Designing a small binder for protoporphyrinogen oxidase

A phenylalanine sits beside a valine on a loop of our target, protoporphyrinogen oxidase from Bacillales, offering a greasy spot among charged and polar neighbours. A 93-residue minibinder starts out with two helices against that spot and an arginine-rich loop across the nearby strands. Nothing here is measured: every structure and outcome is a computed prediction.

The target sequence: MEKHFPIETIERCQKETEAVIQEETGDFLSRSVSYLKENTEEFLYIESPAFEAIRIDALVLEIDDVFQTYTALFGLGLQKKLREPMKSFLDANLQGDGIQYSMLFSGEDGVWDVNVTLNGMAGFDETLTLEQAVQLVVRFVADLVDAAKDGN

The starting binder: DEDEDDEDDEEERRRRRRRRIRRPRPFVQYFIFIRRVPDRRIKRIYAERFLEALRSGRVKLPSGISRERAEEILEEFLRELEREEEEEEEEED

The two are predicted to dock like this:
């Protein structure tokens, strides 16, 4: 039996204004990731109780307007001193042309503002559902956290 | 087992973080990423997409910079890329 990923909040938001267009139920995530490519003016804002274990409180999924790639955005609760092991993990675990990431520490919020390309993650392809894409990001972030905290 | 006030403070911080989650398009980071692209033609394509996204309001600007100023900076960046491309073509042996 396939397990359902626990979802607390799903919001479709307009990129330009960041306004909520509509709140969706969990079955929205059964749609293909191509929803994002077909609706590039939107981003998805997602909250899940599963995110606490990986030190994020929410996840944004969208198409990056510059690189035209599937992108995950989140605030990651790791210490500033962990910059180098985080960078090493991302450099080693993202592959491909136009694959980009950024990680900027926000002193105001005490978290990393992370932007990472899904297309570069192992296991990504456009046949995934949005739920599968969320699960892929959760696993990737869990591995990132583990690598950063293992020291080096 | 700890003070209930501590739990309430953590929940409130979570709410603030949720409201403050940034849809991150740091204006400066796009310049950095684009400059690192090795292929000049692809670099120009990304720079033109960046300008289009900026003009349409899809790039969030830092505090204290107007869209007009941001467009001015990016247009100069595009002119710089054009000059670099022309110089490389002229230096072919």
């Amino acid at each position: 039996m396939e397990k359902h990923f626990p979802i607390e909040t799903i919001e479709r938001c307009q990129k330009e204004t960041e306004a909520v267009i509509q709140e969706e139920t969990g079955d929205f995530l059964s749609r293909s990731v191509s929803y994002l490519k077909e609706n590039t003016e939107e981003f998805l804002y997602i909250e899940s109780p599963a995110f606490e274990a990986i030190r994020i409180d929410a996840l944004v999924l969208e198409i990056d307007d510059v690189f035209q790639t599937y992108t995950a955005l989140f605030g990651l609760g790791l210490q500033k001193k962990l910059r180098e092991p985080m960078k090493s993990f991302l450099d080693a675990n993202l592959q491909g042309d136009g694959i980009q990431y950024s990680m900027l520490f926000s002193g105001e919020d005490g978290v990393w503002d992370v932007n990472v390309t899904l297309n570069g993650m192992a296991g990504f392809d456009e046949t995934l559902t949005l739920e599968q894409a969320v699960q892929l990001v959760v696993r990737f972030v869990a591995d990132l956290v583990d690598a950063a905290k293992d020291g080096n | 087992d700890e003070d209930e006030d501590d739990e309430d403070d953590e929940e409130e911080r979570r709410r603030r973080r949720r409201r403050r989650i940034r849809r991150p398009r740091p204006f400066v980071q796009y310049f950095i990423f684009i400059r690192r692209v090795p292929d000049r033609r692809i670099k120009r394509i990304y720079a033109e997409r960046f300008l289009e996204a900026l003009r349409s309001g899809r790039v969030k600007l830092p505090s204290g910079i107007s869209r007009e100023r941001a467009e001015e900076i990016l247009e100069e960046f595009l002119r710089e890329l054009e000059r670099e491309e022309e110089e490389e073509e002229e230096e072919e042996d």

At the outset, the binder's Tyr30, Phe33 and Tyr46 touch the target's Phe67, while its loop arginines pair with acidic target residues. Every swap is made in the binder, and each variant is built from the running best and compared with it.

True or false: Gln29Glu is predicted to cost the binder some binding. Result: false, it gains predicted binding and becomes the running best. On the binder's second helix, Gln29 rests against the target's Ser102, whereas Glu29 makes a hydrogen bond to it. A carboxylate is a good partner for a serine hydroxyl, though the pose also shifts, so that bond may be only part of the reason.

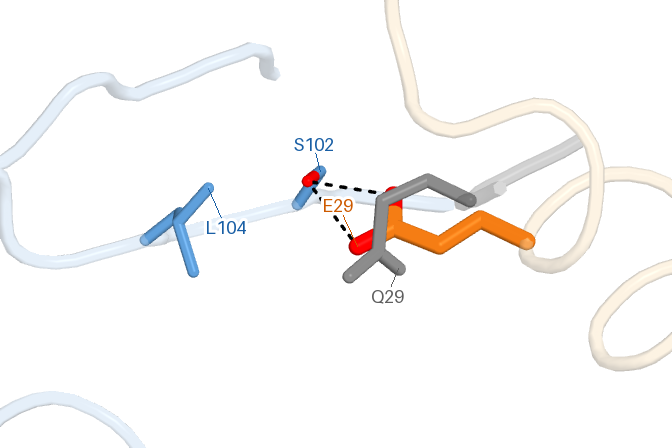
Gln29Glu beside target Ser102 and Leu104, with the old side chain gray, the new one orange and target residues blue. Here and below, any dashes link polar atoms that lie close in one sampled model; the discussion ignores those that don't recur across predictions.

Would Arg14His with Tyr30Phe be a predicted gain or loss? Result: a loss. Arg14, on the binder's first helix, has a salt bridge to target Glu11 and touches Tyr45, while histidine holds no lasting contact. Phe30 keeps the target's Phe67 but lets go of Val66. The pose moves too, and either swap could be responsible.

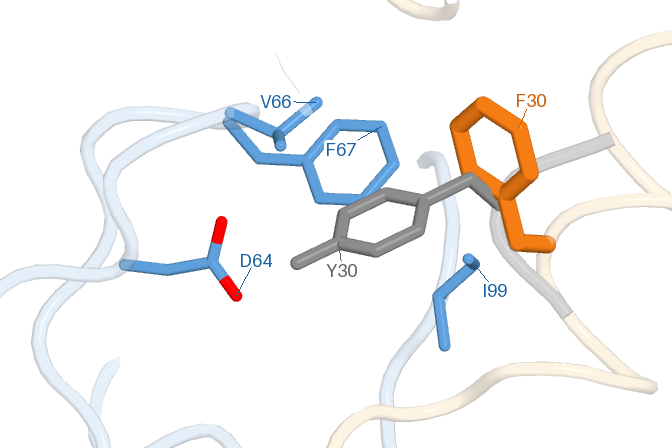
Tyr30Phe with target Asp64, Val66, Phe67 and Ile99.

True or false: the Phe50Ala variant is predicted to bind less tightly than the running best. Result: false, computed binding is roughly equal, and the swap is not kept. Phe50, on the third helix, lies against target Val66, which alanine hardly reaches. That ring seems dispensable here.

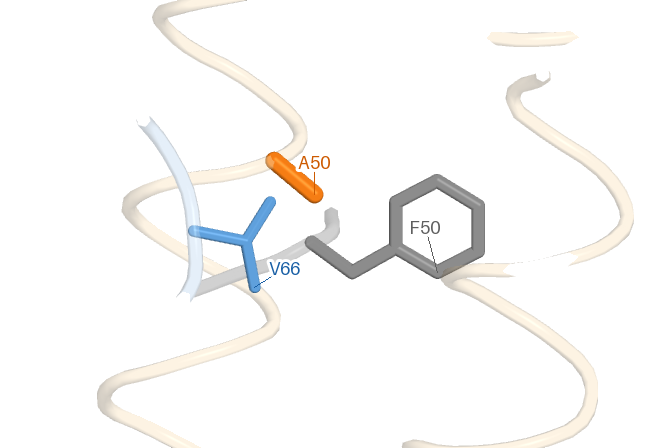
Phe50Ala next to target Val66.

True or false: Pro38Phe would cost some predicted binding. Result: false, it is retained, and the running best stands. Neither side chain at this binder loop position makes a steady contact with the target, so the added ring apparently has little to offer, even though the pose shifts.

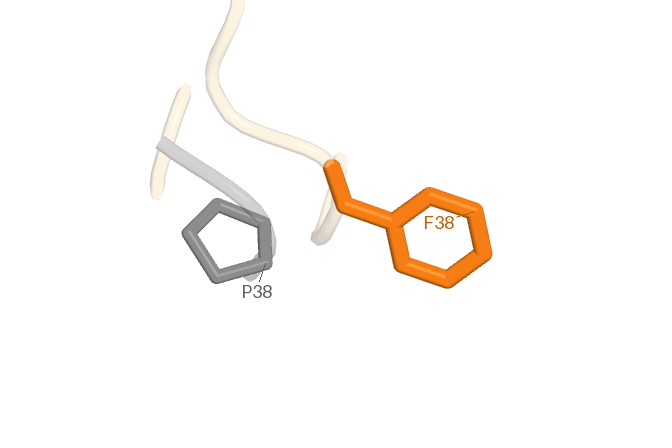
Pro38Phe, with the old binder laid onto the new pose and no target residue close enough to draw.

Is Arg22Leu with Tyr46Ala a gain or a loss in the model? Result: a loss. The binder's loop residue Arg22 forms salt bridges with target Glu18 and Glu62 and a hydrogen bond to the Lys15 backbone. Leucine still covers the target's Phe43 and Val60 but can make none of those polar links. On the third helix, Ala46 touches target Phe67 as the tyrosine does. This pair alone cannot tell us which swap matters.

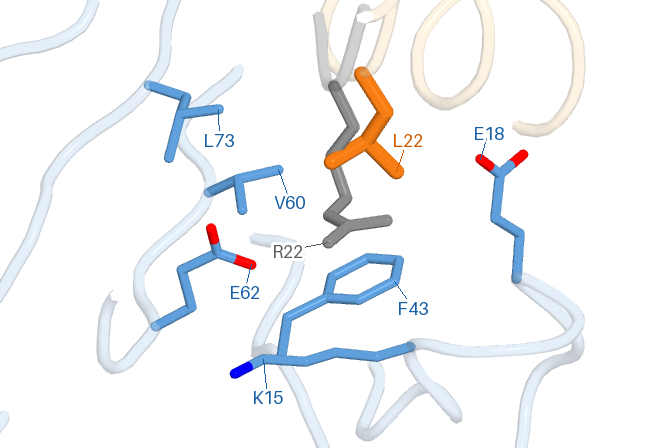
Arg22Leu among target Lys15, Glu18, Phe43, Val60, Glu62 and Leu73.

True or false: Tyr30Phe alone is expected to bind less tightly than the running best. Result: true, predicted binding weakens. Tyr30 lies against target Val66 and Phe67, while phenylalanine only grazes Val66. The hydroxyl, which bonds to target Asp64 in the starting design, may help seat the ring, although that bond is not seen in the running best.

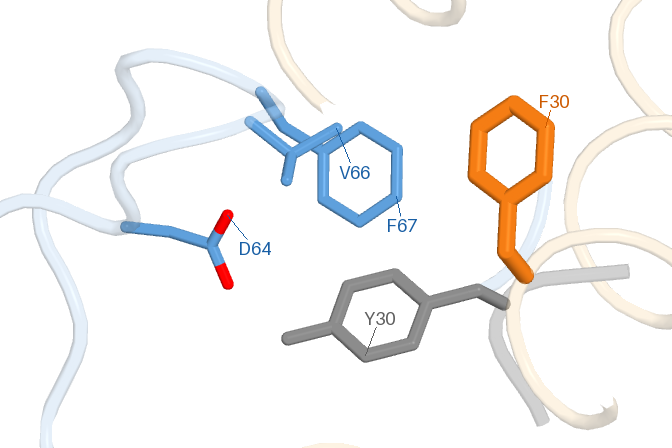
Tyr30Phe near target Asp64, Val66 and Phe67.

True or false: Arg17Phe would give up some computed binding. Result: true, predicted binding is lost. From the binder's loop, Arg17 pairs with target Glu47 and Asp57 and leans on Tyr45 and Ala58. Phenylalanine keeps only Tyr45, suggesting that a neutral ring is a poor substitute beside these acids.

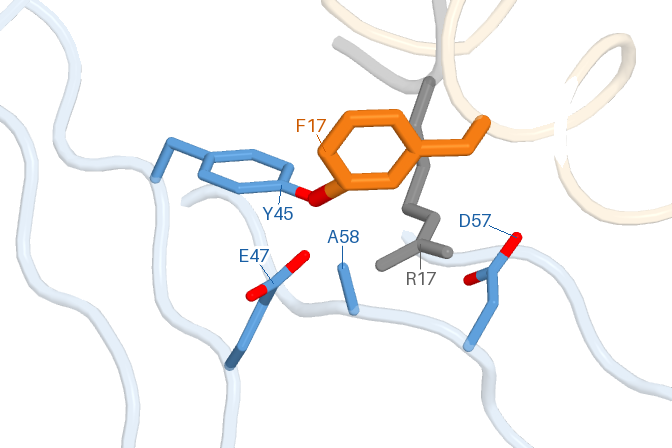
Arg17Phe with target Tyr45, Glu47, Asp57 and Ala58.

Would Arg22Leu by itself be a predicted gain or loss? Result: a loss. Leucine again touches target Phe43 and Val60 but forfeits the salt bridges and backbone hydrogen bond. This spot seems to suit arginine's combination of a greasy stem and a charged tip. The swap could account for the earlier paired loss without any help from Tyr46Ala.

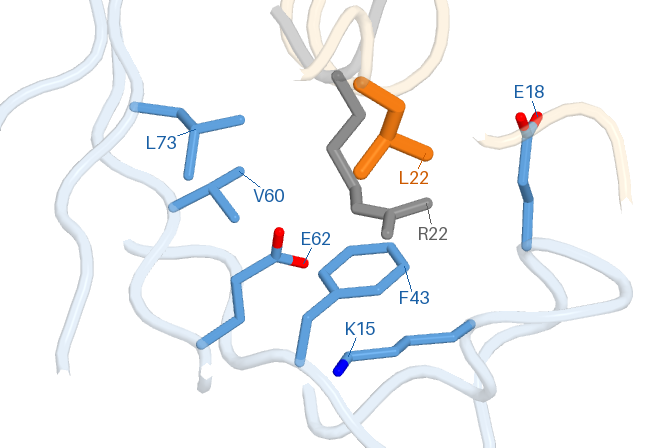
Arg22Leu alone, with target Lys15, Glu18, Phe43, Val60, Glu62 and Leu73.

True or false: the Arg18Phe variant binds less tightly in the model than the running best. Result: true, modelled binding is weaker. The binder's Arg18, also in the loop, pairs with target Glu11, donates a hydrogen bond to the backbone of target Glu18 and lies on Phe43 and Tyr45. Phenylalanine merely brushes that Glu18, and the pose shifts.

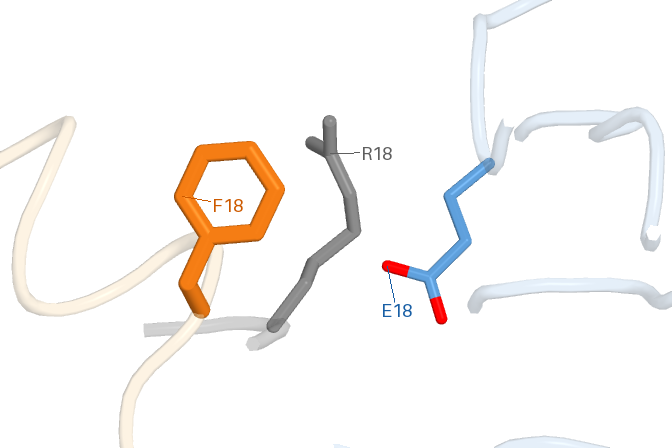
Arg18Phe near target Glu18, with the old binder laid onto the new pose.

True or false: Arg18Lys would cost the binder some predicted binding. Result: true, it does. Lysine keeps target Glu11 and Tyr45 but loses the backbone hydrogen bond and Phe43, and the pose moves. Taken with the phenylalanine result, this suggests that charge is not enough, and that arginine's flat, hydrogen-bonding tip matters too.

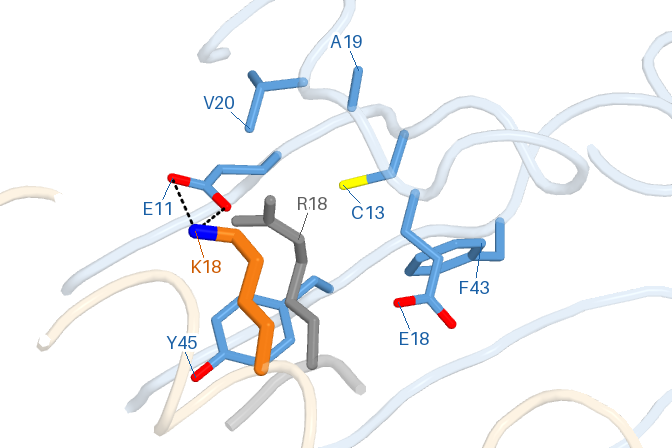
Arg18Lys with target residues including Glu11, Glu18, Phe43 and Tyr45.

Would Arg49Gly with Phe50Asn be a gain or a loss for predicted binding? Result: a large loss. Both third-helix residues lie on target Val66, and Arg49 also reaches Gln68. The variant cannot be placed reliably on the target, so there are no new contacts to read. Glycine and asparagine may weaken the helix as well as uncover Val66. Alanine's acceptability at 50 casts suspicion on the glycine, but neither swap is tested alone.

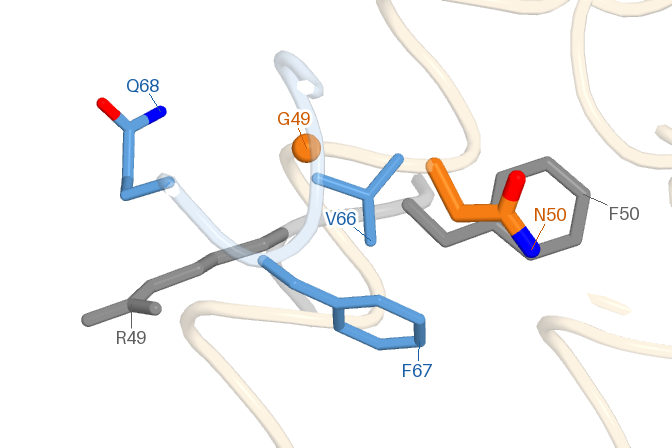
Arg49Gly and Phe50Asn beside target Val66, Phe67 and Gln68.

True or false: the variant with Arg19His and Glu29Arg is predicted to bind less tightly than the running best. Result: true, it is computed to be weaker. The binder's loop residue Arg19 only skims target Glu18, and histidine makes no steady contact. Arg29 gives up glutamate's hydrogen bond and scarcely meets target Ser102. That is a plausible cause, but the second swap and a shifted pose leave it unsettled.

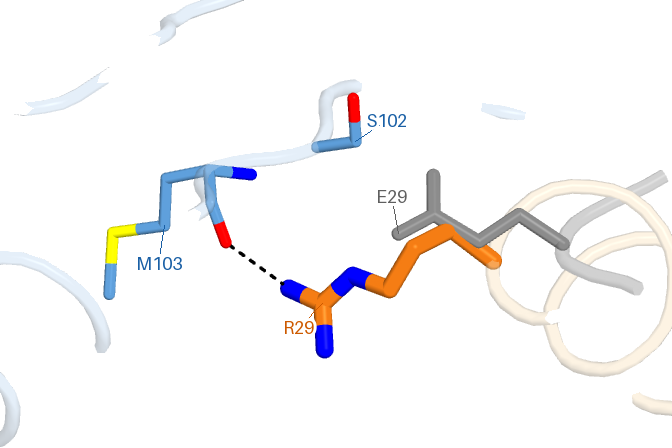
Glu29Arg near target Ser102 and Met103.

True or false: Phe33Arg would cost some modelled binding. Result: false, the predicted gain is large, and this variant becomes the running best. On the second helix, Phe33 touches target Phe67 and Gln100. Arginine keeps Phe67, adds Ile99 and Tyr101, and makes a hydrogen bond to the Ile99 backbone. Its long stem probably preserves the packing while its tip satisfies a polar group that a ring cannot.

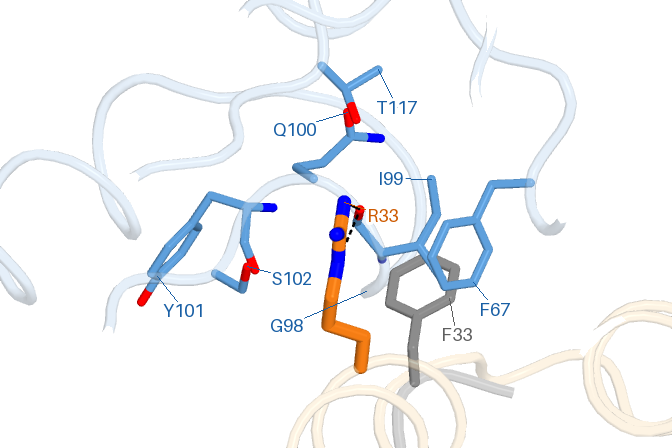
Phe33Arg among target residues including Phe67, Ile99, Gln100 and Tyr101.

Would going back with Glu29Gln be a predicted gain or loss? Result: a loss. Both side chains bond to target Ser102 and touch Leu104, so local contacts do not explain it. The pose shifts, however, and the binder's Arg14 loses target Glu11 while its Arg17 leaves Tyr45 and Asp57.

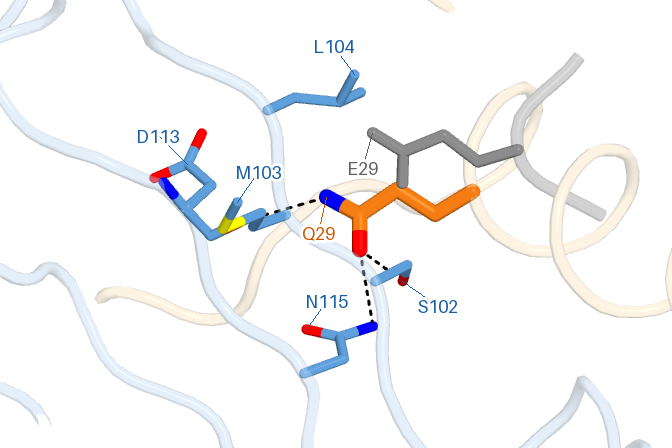
Glu29Gln with target residues including Ser102, Met103 and Leu104.

True or false: the variant with Ile34Met and Tyr46Trp is expected to bind less tightly than the running best. Result: true, predicted binding drops. Ile34, on the second helix, rests on target Phe67, which methionine only grazes. Trp46 keeps Phe67 but loses Val66, and the binder's Arg49 loses a hydrogen bond to that valine's backbone. The new shapes may fit this loop poorly, though their effects cannot be separated.

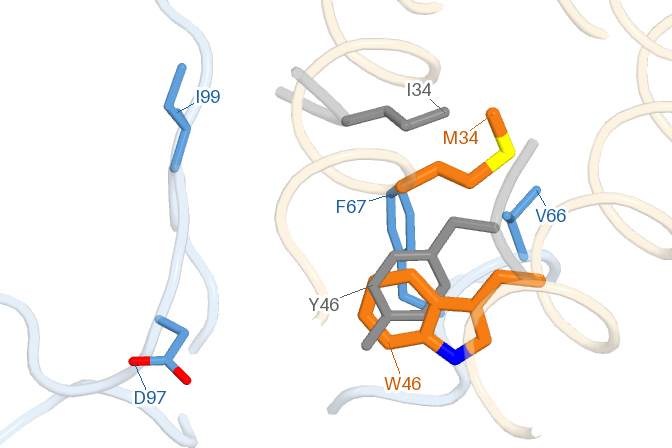
Tyr46Trp and Ile34Met with target Val66, Phe67, Asp97 and Ile99.

True or false: Glu29Gln with Tyr46Ala would cost some predicted binding. Result: false, it gains in the model, and both swaps join the running best. Gln29 touches target Ser102 without a hydrogen bond, and little Ala46 still meets Val66 and Phe67. The pose shifts, pairing the binder's Arg19 with target Glu11. Since Glu29Gln alone fares worse on the same parent, Tyr46Ala makes the difference in this setting, perhaps by letting the helix settle against the target's loop.

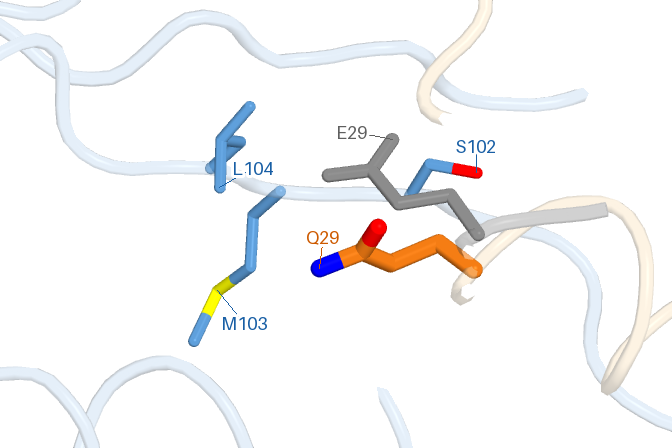
Glu29Gln beside target Ser102, Met103 and Leu104.

Would Pro26Leu with Ile34Val be a computed gain or loss? Result: a large loss. The binder's loop residue Pro26 sits on target Leu104, which leucine hardly touches. The shorter Val34 keeps target Phe67 but loses Val66. The pose changes and binder Arg19 loses target Glu11. A looser loop and thinner packing could both contribute, and neither is isolated.

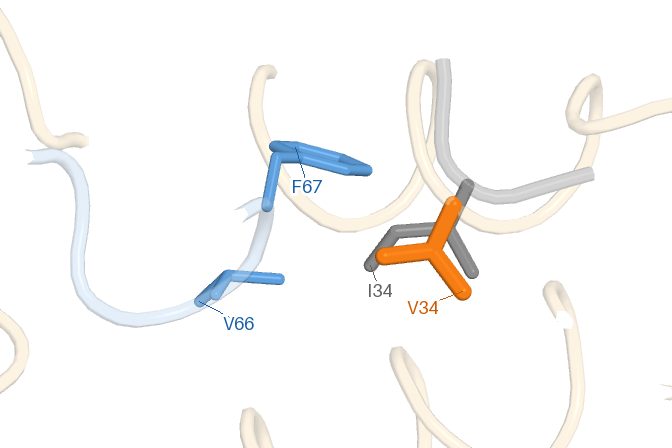
Ile34Val next to target Val66 and Phe67.

The overall best is the variant from the Glu29Gln and Tyr46Ala pair. With position 29 back at glutamine, it differs from the start only by Phe33Arg and Tyr46Ala. Its predicted binding is far better than the start's, and its interface is modelled with confidence.

The final binder: DEDEDDEDDEEERRRRRRRRIRRPRPFVQYFIRIRRVPDRRIKRIAAERFLEALRSGRVKLPSGISRERAEEILEEFLRELEREEEEEEEEED

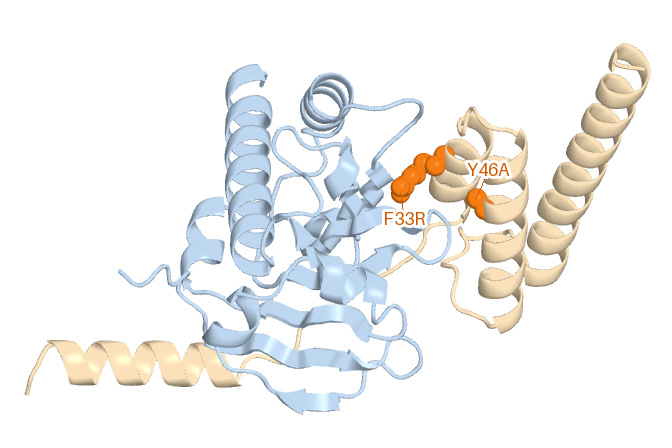
The final complex, with the target pale blue, the binder pale orange and side chains that differ from the start as orange spheres.

So what does this target want? The predictions favor close packing around its Val66 and Phe67, supplied by the binder's Tyr30, Arg33, Ile34, Ala46, Arg49 and Phe50. Position 33 does best with arginine, which in the final model packs on target Phe67 and bonds to the Ile99 backbone, Ser102 and Thr117. Position 30 prefers tyrosine, whose hydroxyl ends up reaching target Asp64 and Asn115. Bulk is optional at 50, and a small residue suits 46 alongside Gln29. With Tyr46 present, glutamate is preferred at 29.

Across the target's acidic residues and the rings of its Phe43 and Tyr45, the predictions favor arginines in the binder's loop. Those at 17, 18 and 22 each outdo their replacements, though 19, 20, 22 and 23 make the main arginine contacts there in the final pose. The models argue against greasy substitutes in that stretch, and against lysine at 18. On the evidence of paired swaps only, they also advise against disturbing Pro26 and Ile34, or putting glycine and asparagine at 49 and 50.